# Side-chain swaps in a minibinder against a metal sensitive transcriptional repressor

The target is a metal sensitive transcriptional repressor from Desulfovibrionaceae.

Target sequence: MTHDTTGIDELQKNVLSRLRKVEGQIRGIQNMVQEGKECEDILIQVRAVRSALKSTTALMLKRYVTACYQKMQEHPDPAEAQRKMEKTIQLLTNFLDG

Starting binder: SEEEELKEFLFEVVEKLIEAVKEGDQKKVLEVLKDANKEIGKRFKNNDELRLKGYGVLFRLLVAIDFASEDHSEEKIKELKEKLKEIVKEIINQ

This is the structural model for those sequences.
């Protein structure tokens, strides 16, 4: 039977793939700045990078939460599970504020 | 029974989560989960098995919600609602 661990590995691969794309996009922005491209054109590309990082961060958080759930299943402890949920909520709150 | 009480409470949590998602209020989503976490600990303090099931549901609900998504169409909201309800049913019926 397939375990949730497979989902965590797939999320990691997805995060890395997205980060590689962001790296290329940033390199493109560097070239545009070097070539003196128009500010408006550069900012369009910067907005795309911001969006890509936002979605990549969401996947990183999803991977973290999935791992917390799996650990809770392996080592059941009600007080620890409650504390982990509180910590997870705080991480997401900080992400949304930042 | 306590199990049925937990199930009913978690369905109420799903309804609150869906309302917050419809409004695009991501902080409200987190507040609903925070309050639910406290209530599970309080209501079921003497039943470790049910507390663990409840916390497990909250983790699964949190994973199911896509905080990066800006698509709040009625179709996507319906799909999310059914997914969250299924999570409650699956874990409670284990």
């Amino acid at each position: 039977m397939t375990h949730d661990t497979t989902g965590i590995d797939e999320l990691q691969k997805n995060v890395l793939s997205r980060l590689r794309k962001v790296e290329g996009q940033i390199r493109g922005i560097q070239n545009m700045v070097q070539e003196g491209k128009e500010c408006e054109d550069i900012l369009i590309q910067v907005r795309a990078v911001r969006s890509a990082l936002k979605s990549t961060t969401a996947l990183m958080l999803k991977r973290y939460v999935t791992a917390c759930y799996q650990k809770m299943q392996e080592h059941p402890d009600p007080a620890e599970a409650q504390r982990k949920m509180e910590k997870t909520i705080q991480l997401l709150t900080n992400f949304l504020d930042g | 029974s306590e199990e049925e009480e937990l199930k009913e409470f978690l369905f109420e949590v799903v309804e609150k989560l869906i309302e917050a998602v419809k409004e695009g209020d991501q902080k409200k989503v987190l507040e609903v989960l925070k309050d639910a976490n406290k209530e599970i600990g309080k209501r079921f303090k003497n039943n470790d098995e049910l507390r663990l099931k409840g916390y497990g549901v909250l983790f699964r609900l949190l994973v199911a919600i896509d905080f990066a998504s800006e698509d709040h169409s009625e179709e996507k909201i319906k799909e999310l609602k059914e997914k969250l309800k299924e999570i409650v049913k699956e874990i409670i019926n284990q």

All structures and binding effects described here are computed, and none has been measured.

## Candidate 1: tyrosine in place of Asp48, Leu52 and Leu58, phenylalanine in place of Leu62

These binder swaps are expected to reduce affinity greatly relative to the starting design, our template. In the template, Asp48 and Leu52 meet the target around Pro78, Leu58 touches target Met85, and Leu62 lies against target Val65, Thr88 and Leu92. The candidate has no reliable modelled pose. Added rings may crowd the binder's third helix, but no single swap can be blamed.

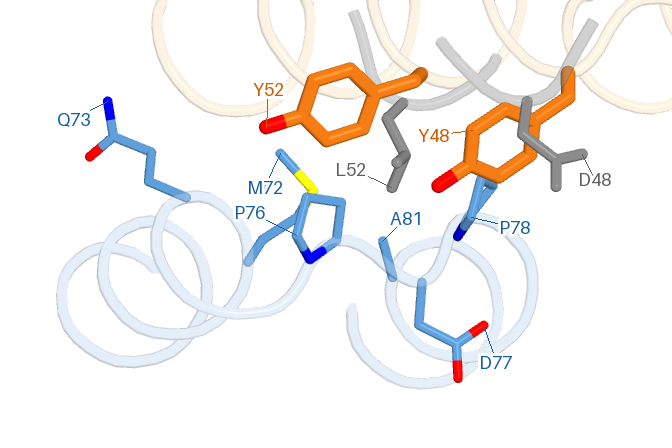
Tyrosine in place of Leu52 and Asp48 near target Met72 and Pro78, with old side chains gray, new ones orange and target residues blue. The close-ups each come from a single predicted structure, whose polar contacts are dashed; a bond that most other predictions lack is treated as absent in the text.

## Candidate 2: glutamine in place of Arg51, phenylalanine in place of Leu52, leucine in place of Phe59, aspartate in place of Glu70

This set is expected to hurt badly. Phe59, on the third helix, spans two target helices, touching Val65, Cys68, Tyr69, Met72, Lys84 and Met85. Leucine keeps only Val65 and Met85, so it probably underfills the site. Binder Gln51 and Phe52 also draw away from target Pro78, while loop position 70 makes no lasting contact either way.

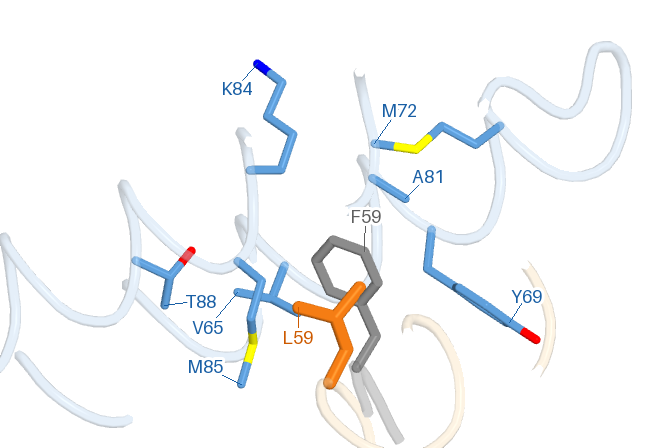
Leucine in place of Phe59, among target Val65, Tyr69, Met72 and Met85.

## Candidate 3: methionine in place of Leu30, tryptophan in place of Arg51, tyrosine in place of Phe59, aspartate in place of Glu70

Affinity is expected to fall. Tyr59 keeps most of the ring's contacts and hydrogen bonds to the backbone of target Ala81, and Trp51 still meets target Pro78. However, Met30 on the second helix loses target Thr93, and the backbone of binder Asn37 stops bonding to target Gln82. These losses may outweigh the new bond.

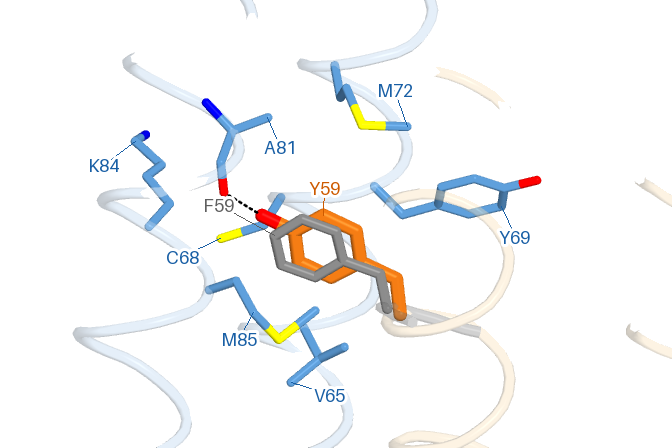
Tyrosine in place of Phe59, near target Tyr69, Ala81 and Met85.

## Candidate 4: lysine in place of Gln26, aspartate in place of Gly41, phenylalanine in place of Leu52, histidine in place of Arg60

Together, these swaps are expected to hurt. Lys26 and His60 keep their respective target partners, Leu96 and Tyr69, and Phe52 adds target Ala81. Asp41 now presses against target Gln82, which loses its hydrogen bonds with binder Tyr55 and the Asn37 backbone. A charged side chain where glycine left room may disturb this polar cluster.

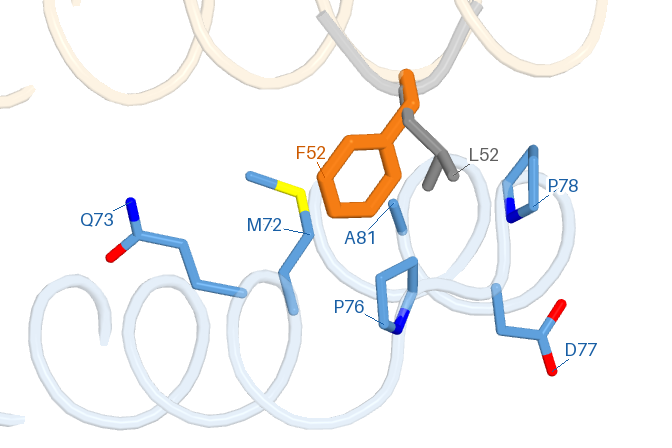
Phenylalanine in place of Leu52, beside target Met72, Pro78 and Ala81.

## Candidate 5: methionine in place of Lys38, phenylalanine in place of Asp48, tyrosine in place of Arg51, isoleucine in place of Leu58

A large loss of affinity is expected. In the template, Lys38 grazes target Gln82, Asp48 and Arg51 meet target Pro78, and Leu58 meets target Met85. Rings might crowd the proline, and isoleucine branches closer to the backbone than leucine, but the candidate's placement is too uncertain to reveal a cause.

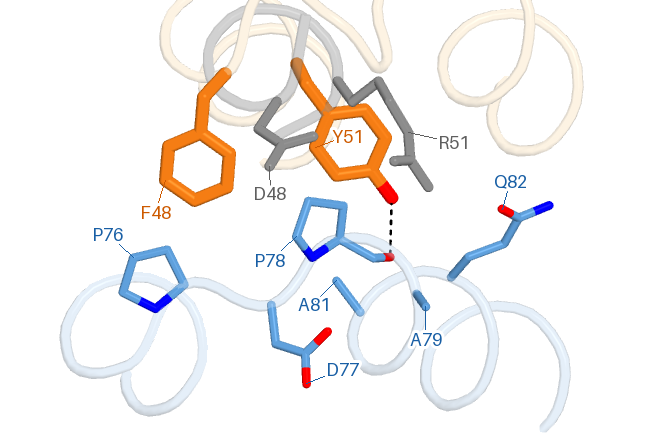
Tyrosine in place of Arg51 and phenylalanine in place of Asp48, around target Pro78.

## Candidate 6: alanine in place of Lys27, asparagine in place of Leu52, leucine in place of Phe67, aspartate in place of Glu70

This combination is expected to reduce affinity. Ala27 cannot keep lysine's salt bridge to target Asp97. Polar Asn52 retains target Pro78 but gives up Met72, Pro76 and Asp77, while Leu67 still reaches target Leu92. Both the lost charge pair and the lost nonpolar cover plausibly contribute.

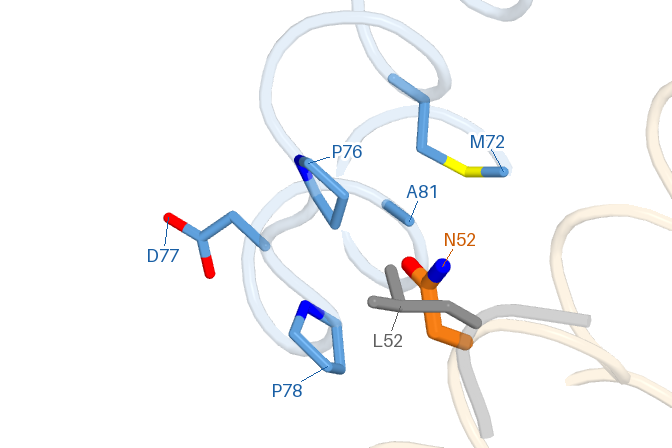
Asparagine in place of Leu52, near target Met72, Pro76 and Pro78.

## Candidate 7: methionine in place of Lys34, Asp48 and Phe67, alanine in place of Leu62

These swaps are expected to hurt severely. The template's Lys34 touches target Ile89, Asp48 touches target Pro78, and Leu62 and Phe67 share target Leu92. No dependable pose emerges for the candidate. Alanine could leave a hydrophobic gap that flexible methionine at 67 cannot make up for.

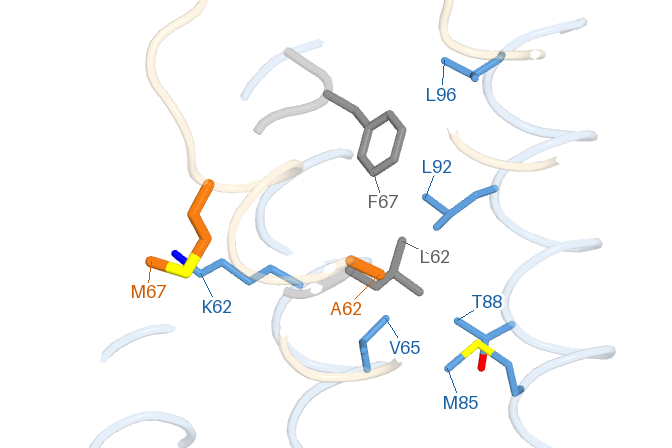
Alanine in place of Leu62 and methionine in place of Phe67, overlaid on the template's pose near target Val65 and Leu92.

## Candidate 8: glutamate in place of Lys27 and Lys34, tyrosine in place of Leu58, leucine in place of Arg60

Predicted affinity drops steeply, and the binding geometry is unresolved. In the template's arrangement, Glu27 would face the like charge of target Asp97, and Tyr58 would need extra room beside target Met85. Either could be costly, though the swaps facing target Ile89 and Tyr69 cannot be excluded.

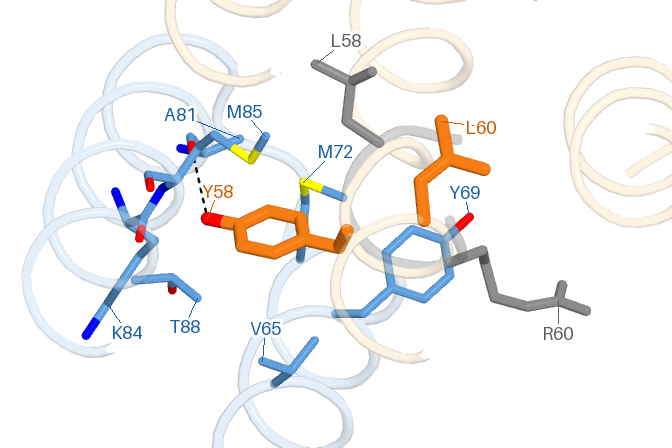
Tyrosine in place of Leu58 and leucine in place of Arg60, with target Tyr69 and Met85.

## Candidate 9: phenylalanine in place of Leu30, asparagine in place of Asp48, isoleucine in place of Tyr55, glycine in place of Ala68

Affinity is expected to stay about level, so the template stands. Phe30 covers target Leu92, Thr93 and Leu96 as leucine does, and Asn48 keeps target Pro78. Gly68 leaves target Ser55. Ile55 loses that proline and the hydrogen bond to target Gln82 but still rests against Ala81 and Gln82, suggesting that this bond is dispensable.

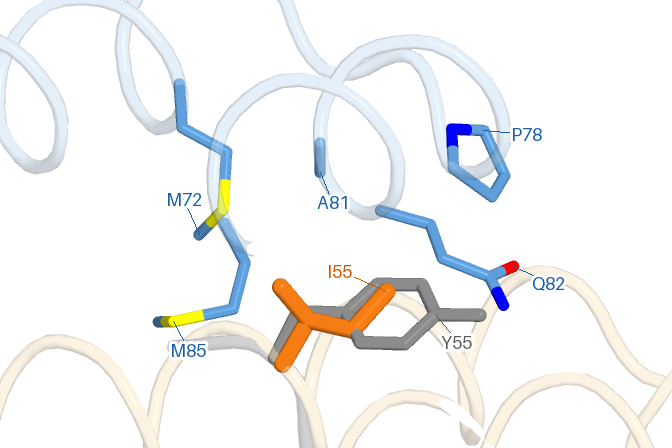
Isoleucine in place of Tyr55, near target Pro78, Ala81 and Gln82.

## Candidate 10: phenylalanine in place of Leu30, arginine in place of Tyr55, tyrosine in place of Phe59, lysine in place of Arg60

This group is expected to reduce affinity sharply. The swapped residues keep most partners, though Arg55 loses target Pro78 and Tyr59 loses target Lys84. Elsewhere, binder Lys27 loses its salt bridge, the Asn37 backbone its bond to target Gln82, and Leu62 its contact with target Thr88. Such scattered losses suggest a shifted fit.

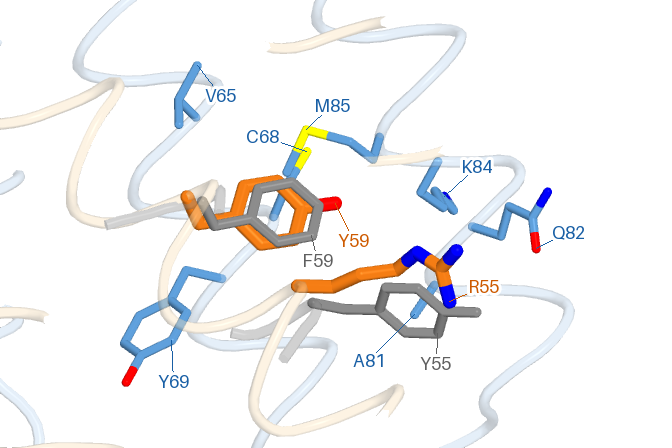
Tyrosine in place of Phe59 and arginine in place of Tyr55, near target Tyr69, Gln82 and Met85.

## Candidate 11: tyrosine in place of Phe59 and Phe67, histidine in place of Val63, valine in place of Ala68

Little change is expected, and nothing is carried forward. Tyr59 trades target Val65 and Lys84 for hydrogen bonds to the backbone of Ala81 and Met85. The His63 backbone bonds to target Lys62, Tyr67 keeps target Leu92, and Val68 only skims the surface. Tyrosine at 59 thus appears tolerable in some combinations.

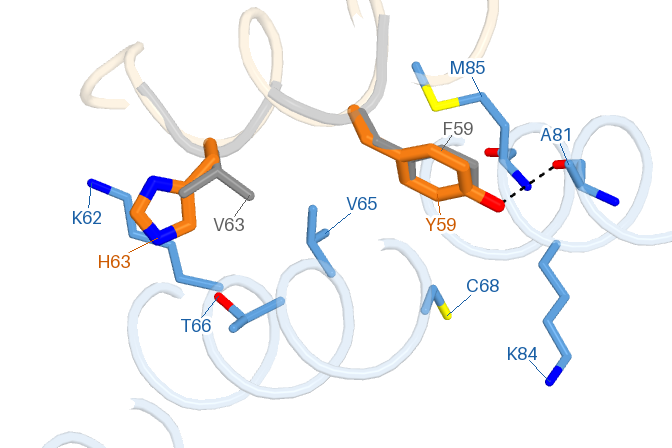
Tyrosine in place of Phe59 and histidine in place of Val63, with target Lys62, Ala81 and Met85.

## Candidate 12: valine in place of Asp48, leucine in place of Phe59 and Ile91, glutamate in place of Ala68

Here the swaps are expected to hurt greatly. Val48 and Glu68 keep their contacts, and binder position 91 is peripheral. As in candidate 2, Leu59 reaches only target Val65 and Met85, and binder Leu62 slips off Val65. The repetition strengthens the inference that position 59 needs a ring.

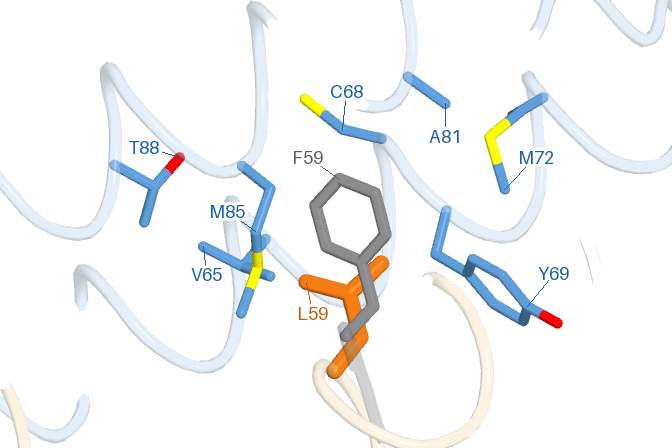
Leucine in place of Phe59, among target Val65, Cys68, Tyr69 and Met85.

## Candidate 13: serine in place of Leu30, leucine in place of Asn37 and Phe59, isoleucine in place of Arg60

Much weaker binding is expected, with no trustworthy pose. Judging from the template, serine would uncover target Leu92 and Leu96, and Leu37 could not offer a side-chain hydrogen bond to target Gln82. Both swaps facing target Tyr69, at 59 and 60, also shrink the side chain. Several anchors probably suffer together.

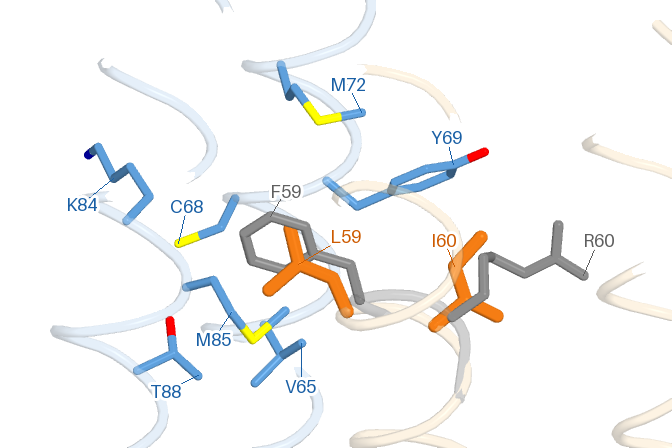
Leucine in place of Phe59 and isoleucine in place of Arg60, overlaid on the template's pose near target Tyr69 and Met85.

## Candidate 14: tyrosine in place of Lys27, glutamine in place of Arg51, leucine in place of Arg60 and Val63

These swaps are expected to enhance affinity, and this candidate becomes the template. Tyr27 replaces the salt bridge to target Asp97 with a hydrogen bond, lies against target Leu96 and bonds to its backbone. A ring bearing a hydroxyl seems suited to this partly nonpolar, partly polar spot.

Gln51 keeps target Pro78, Leu60 keeps target Tyr69, and Leu63 keeps target Lys62 and Val65, while binder Ala68 leaves target Ser55. Leucine favors helices more than valine and is easier to bury than arginine, so the gain may be shared.

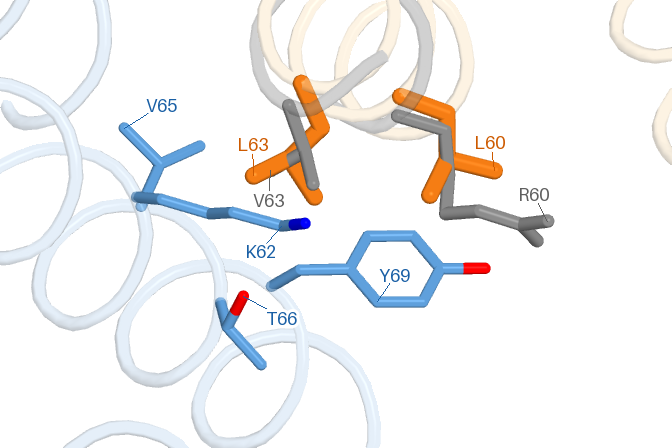
Leucine in place of Val63 and Arg60, beside target Lys62, Val65 and Tyr69.

## Candidate 15: valine in place of Tyr27, isoleucine in place of Lys34 and Gly56, glutamine in place of Lys38

Against the new template, this set is expected to hurt badly. The complex cannot be modelled reliably, so explanations are tentative. Valine lacks tyrosine's reach and hydroxyl for target Leu96 and Asp97. The other positions only brush the target, but isoleucine at 56 could crowd target Tyr69 and Met72.

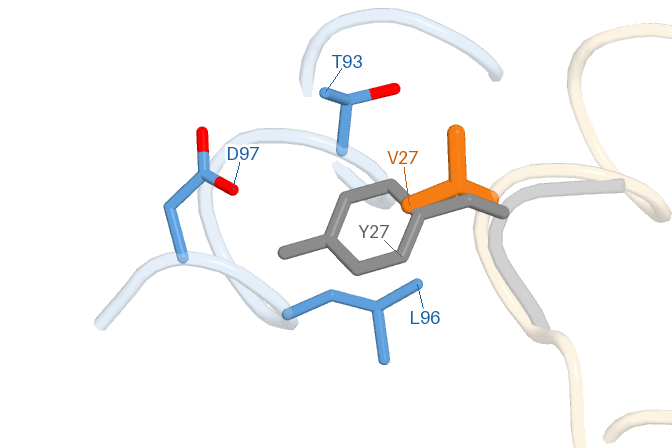
Valine in place of Tyr27, overlaid on the template's pose near target Leu96 and Asp97.

## Candidate 16: valine in place of Tyr27, leucine in place of Gln51, tryptophan in place of Leu52, aspartate in place of Glu70

A steep reduction in affinity is expected. Val27 makes no lasting target contact, supporting the value of tyrosine there. Leu51 keeps target Pro78, but bulky Trp52 exchanges target Asp77 and Pro78 for Gln73, and binder Asn37 loses part of its hold on target Gln82. Both ends of the interface probably pay.

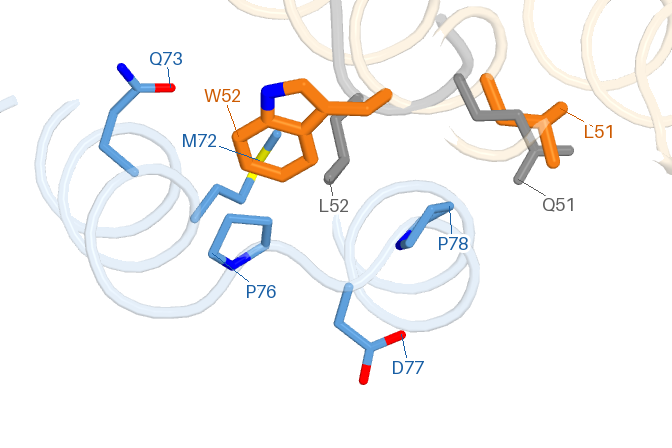
Tryptophan in place of Leu52 and leucine in place of Gln51, near target Gln73 and Pro78.

## Candidate 17: arginine in place of Gln51, phenylalanine in place of Tyr55 and Leu62, tryptophan in place of Phe67

The expected effect is neutral, and the template is retained. Phe55 keeps tyrosine's packing without its hydrogen bond, Phe62 adds target Leu61, and Arg51 and Trp67 keep their partners. Position 62 can apparently hold a ring, so phenylalanine alone is unlikely to explain candidate 1.

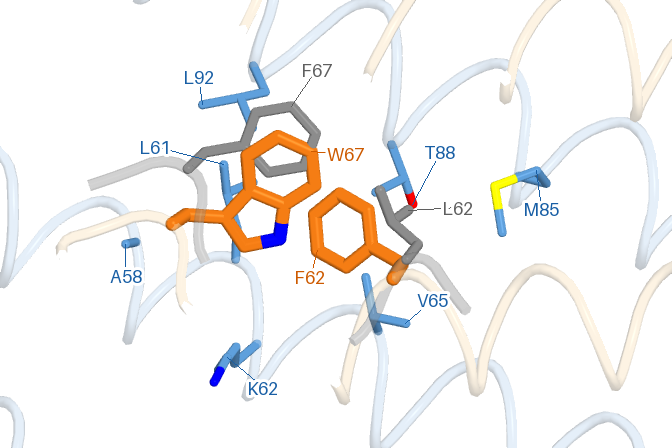
Phenylalanine in place of Leu62 and tryptophan in place of Phe67, near target Leu61, Val65 and Leu92.

## Candidate 18: leucine in place of Gln26, alanine in place of Asp48, isoleucine in place of Leu62, lysine in place of Glu79

This combination is expected to help, and all its swaps enter the template. Leu26 gives target Leu96 a nonpolar partner. Ile62 trades target Thr88 for Met85 while keeping Val65 and Leu92. Binder Phe67 gains target Phe95, and Tyr27 adds a bond to the backbone of target Asp97. Ala48 scarcely reaches the target and Lys79 has no lasting contact, so better hydrophobic matching is a plausible cause, though no swap is isolated.

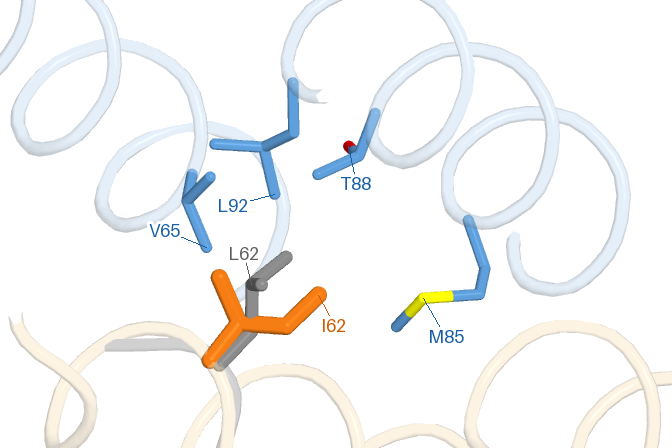
Isoleucine in place of Leu62, among target Val65, Met85, Thr88 and Leu92.

## Candidate 19: glutamate in place of Asp35 and Lys42, aspartate in place of Ala48, arginine in place of Gln51

Predicted affinity is essentially unchanged, so these swaps are left behind. Binder positions 35 and 42 stay off the interface. Asp48 regains target Pro78 and Arg51 bonds to target Gln82, while Leu52 loses target Asp77. Restoring the original residues at 48 and 51 with so little effect suggests that the earlier gains arise elsewhere.

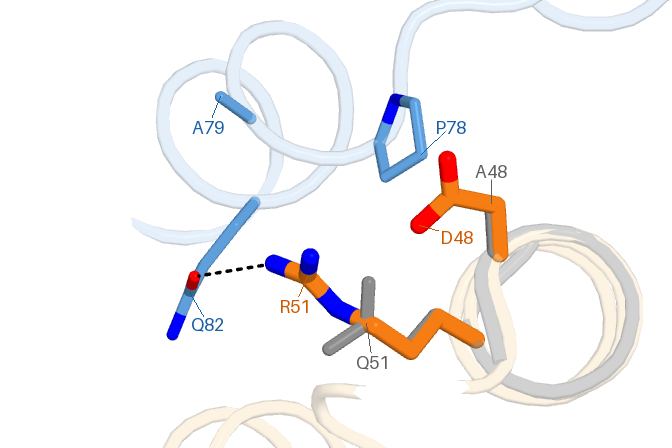
Arginine in place of Gln51 and aspartate in place of Ala48, near target Pro78 and Gln82.

## The resulting design

Candidate 18 is the best overall and is expected to bind far more strongly than the start. It combines Tyr27, Gln51, Leu60 and Leu63 from candidate 14 with Leu26, Ala48, Ile62 and Lys79.

Final binder: SEEEELKEFLFEVVEKLIEAVKEGDLYKVLEVLKDANKEIGKRFKNNAELQLKGYGVLFLLILAIDFASEDHSEEKIKKLKEKLKEIVKEIINQ

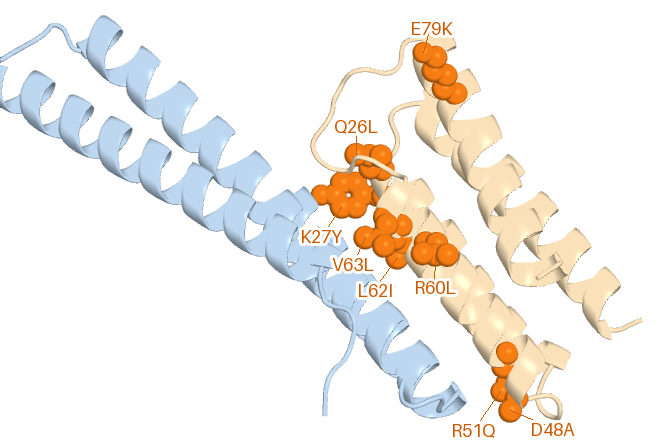
The final complex, with the target pale blue, the binder pale orange and side chains that differ from the start as orange spheres.

## What the target wants

The predictions favor a largely hydrophobic face on the binder's second and third helices, although grouped swaps make each preference an inference. At its center, they favor an aromatic ring at 59 between target Tyr69 and Met85, supported by leucines at 58, 60 and 63 and a sizable nonpolar residue at 62.

Around target Leu92 to Asp97, they favor nonpolar side chains at binder positions 26, 30 and 67, with tyrosine at 27 supplying both packing and hydrogen bonds. At the other end, they favor keeping Leu52 against target Pro78 and Asn37 bonded to target Gln82. Binder positions 48, 51 and 55 allow more variety.

The swaps to avoid are those seen only in candidates with lower predicted affinity, notably leucine at 59, tyrosine at 58, alanine at 62, aromatic residues or asparagine at 52, and alanine, valine or glutamate at 27.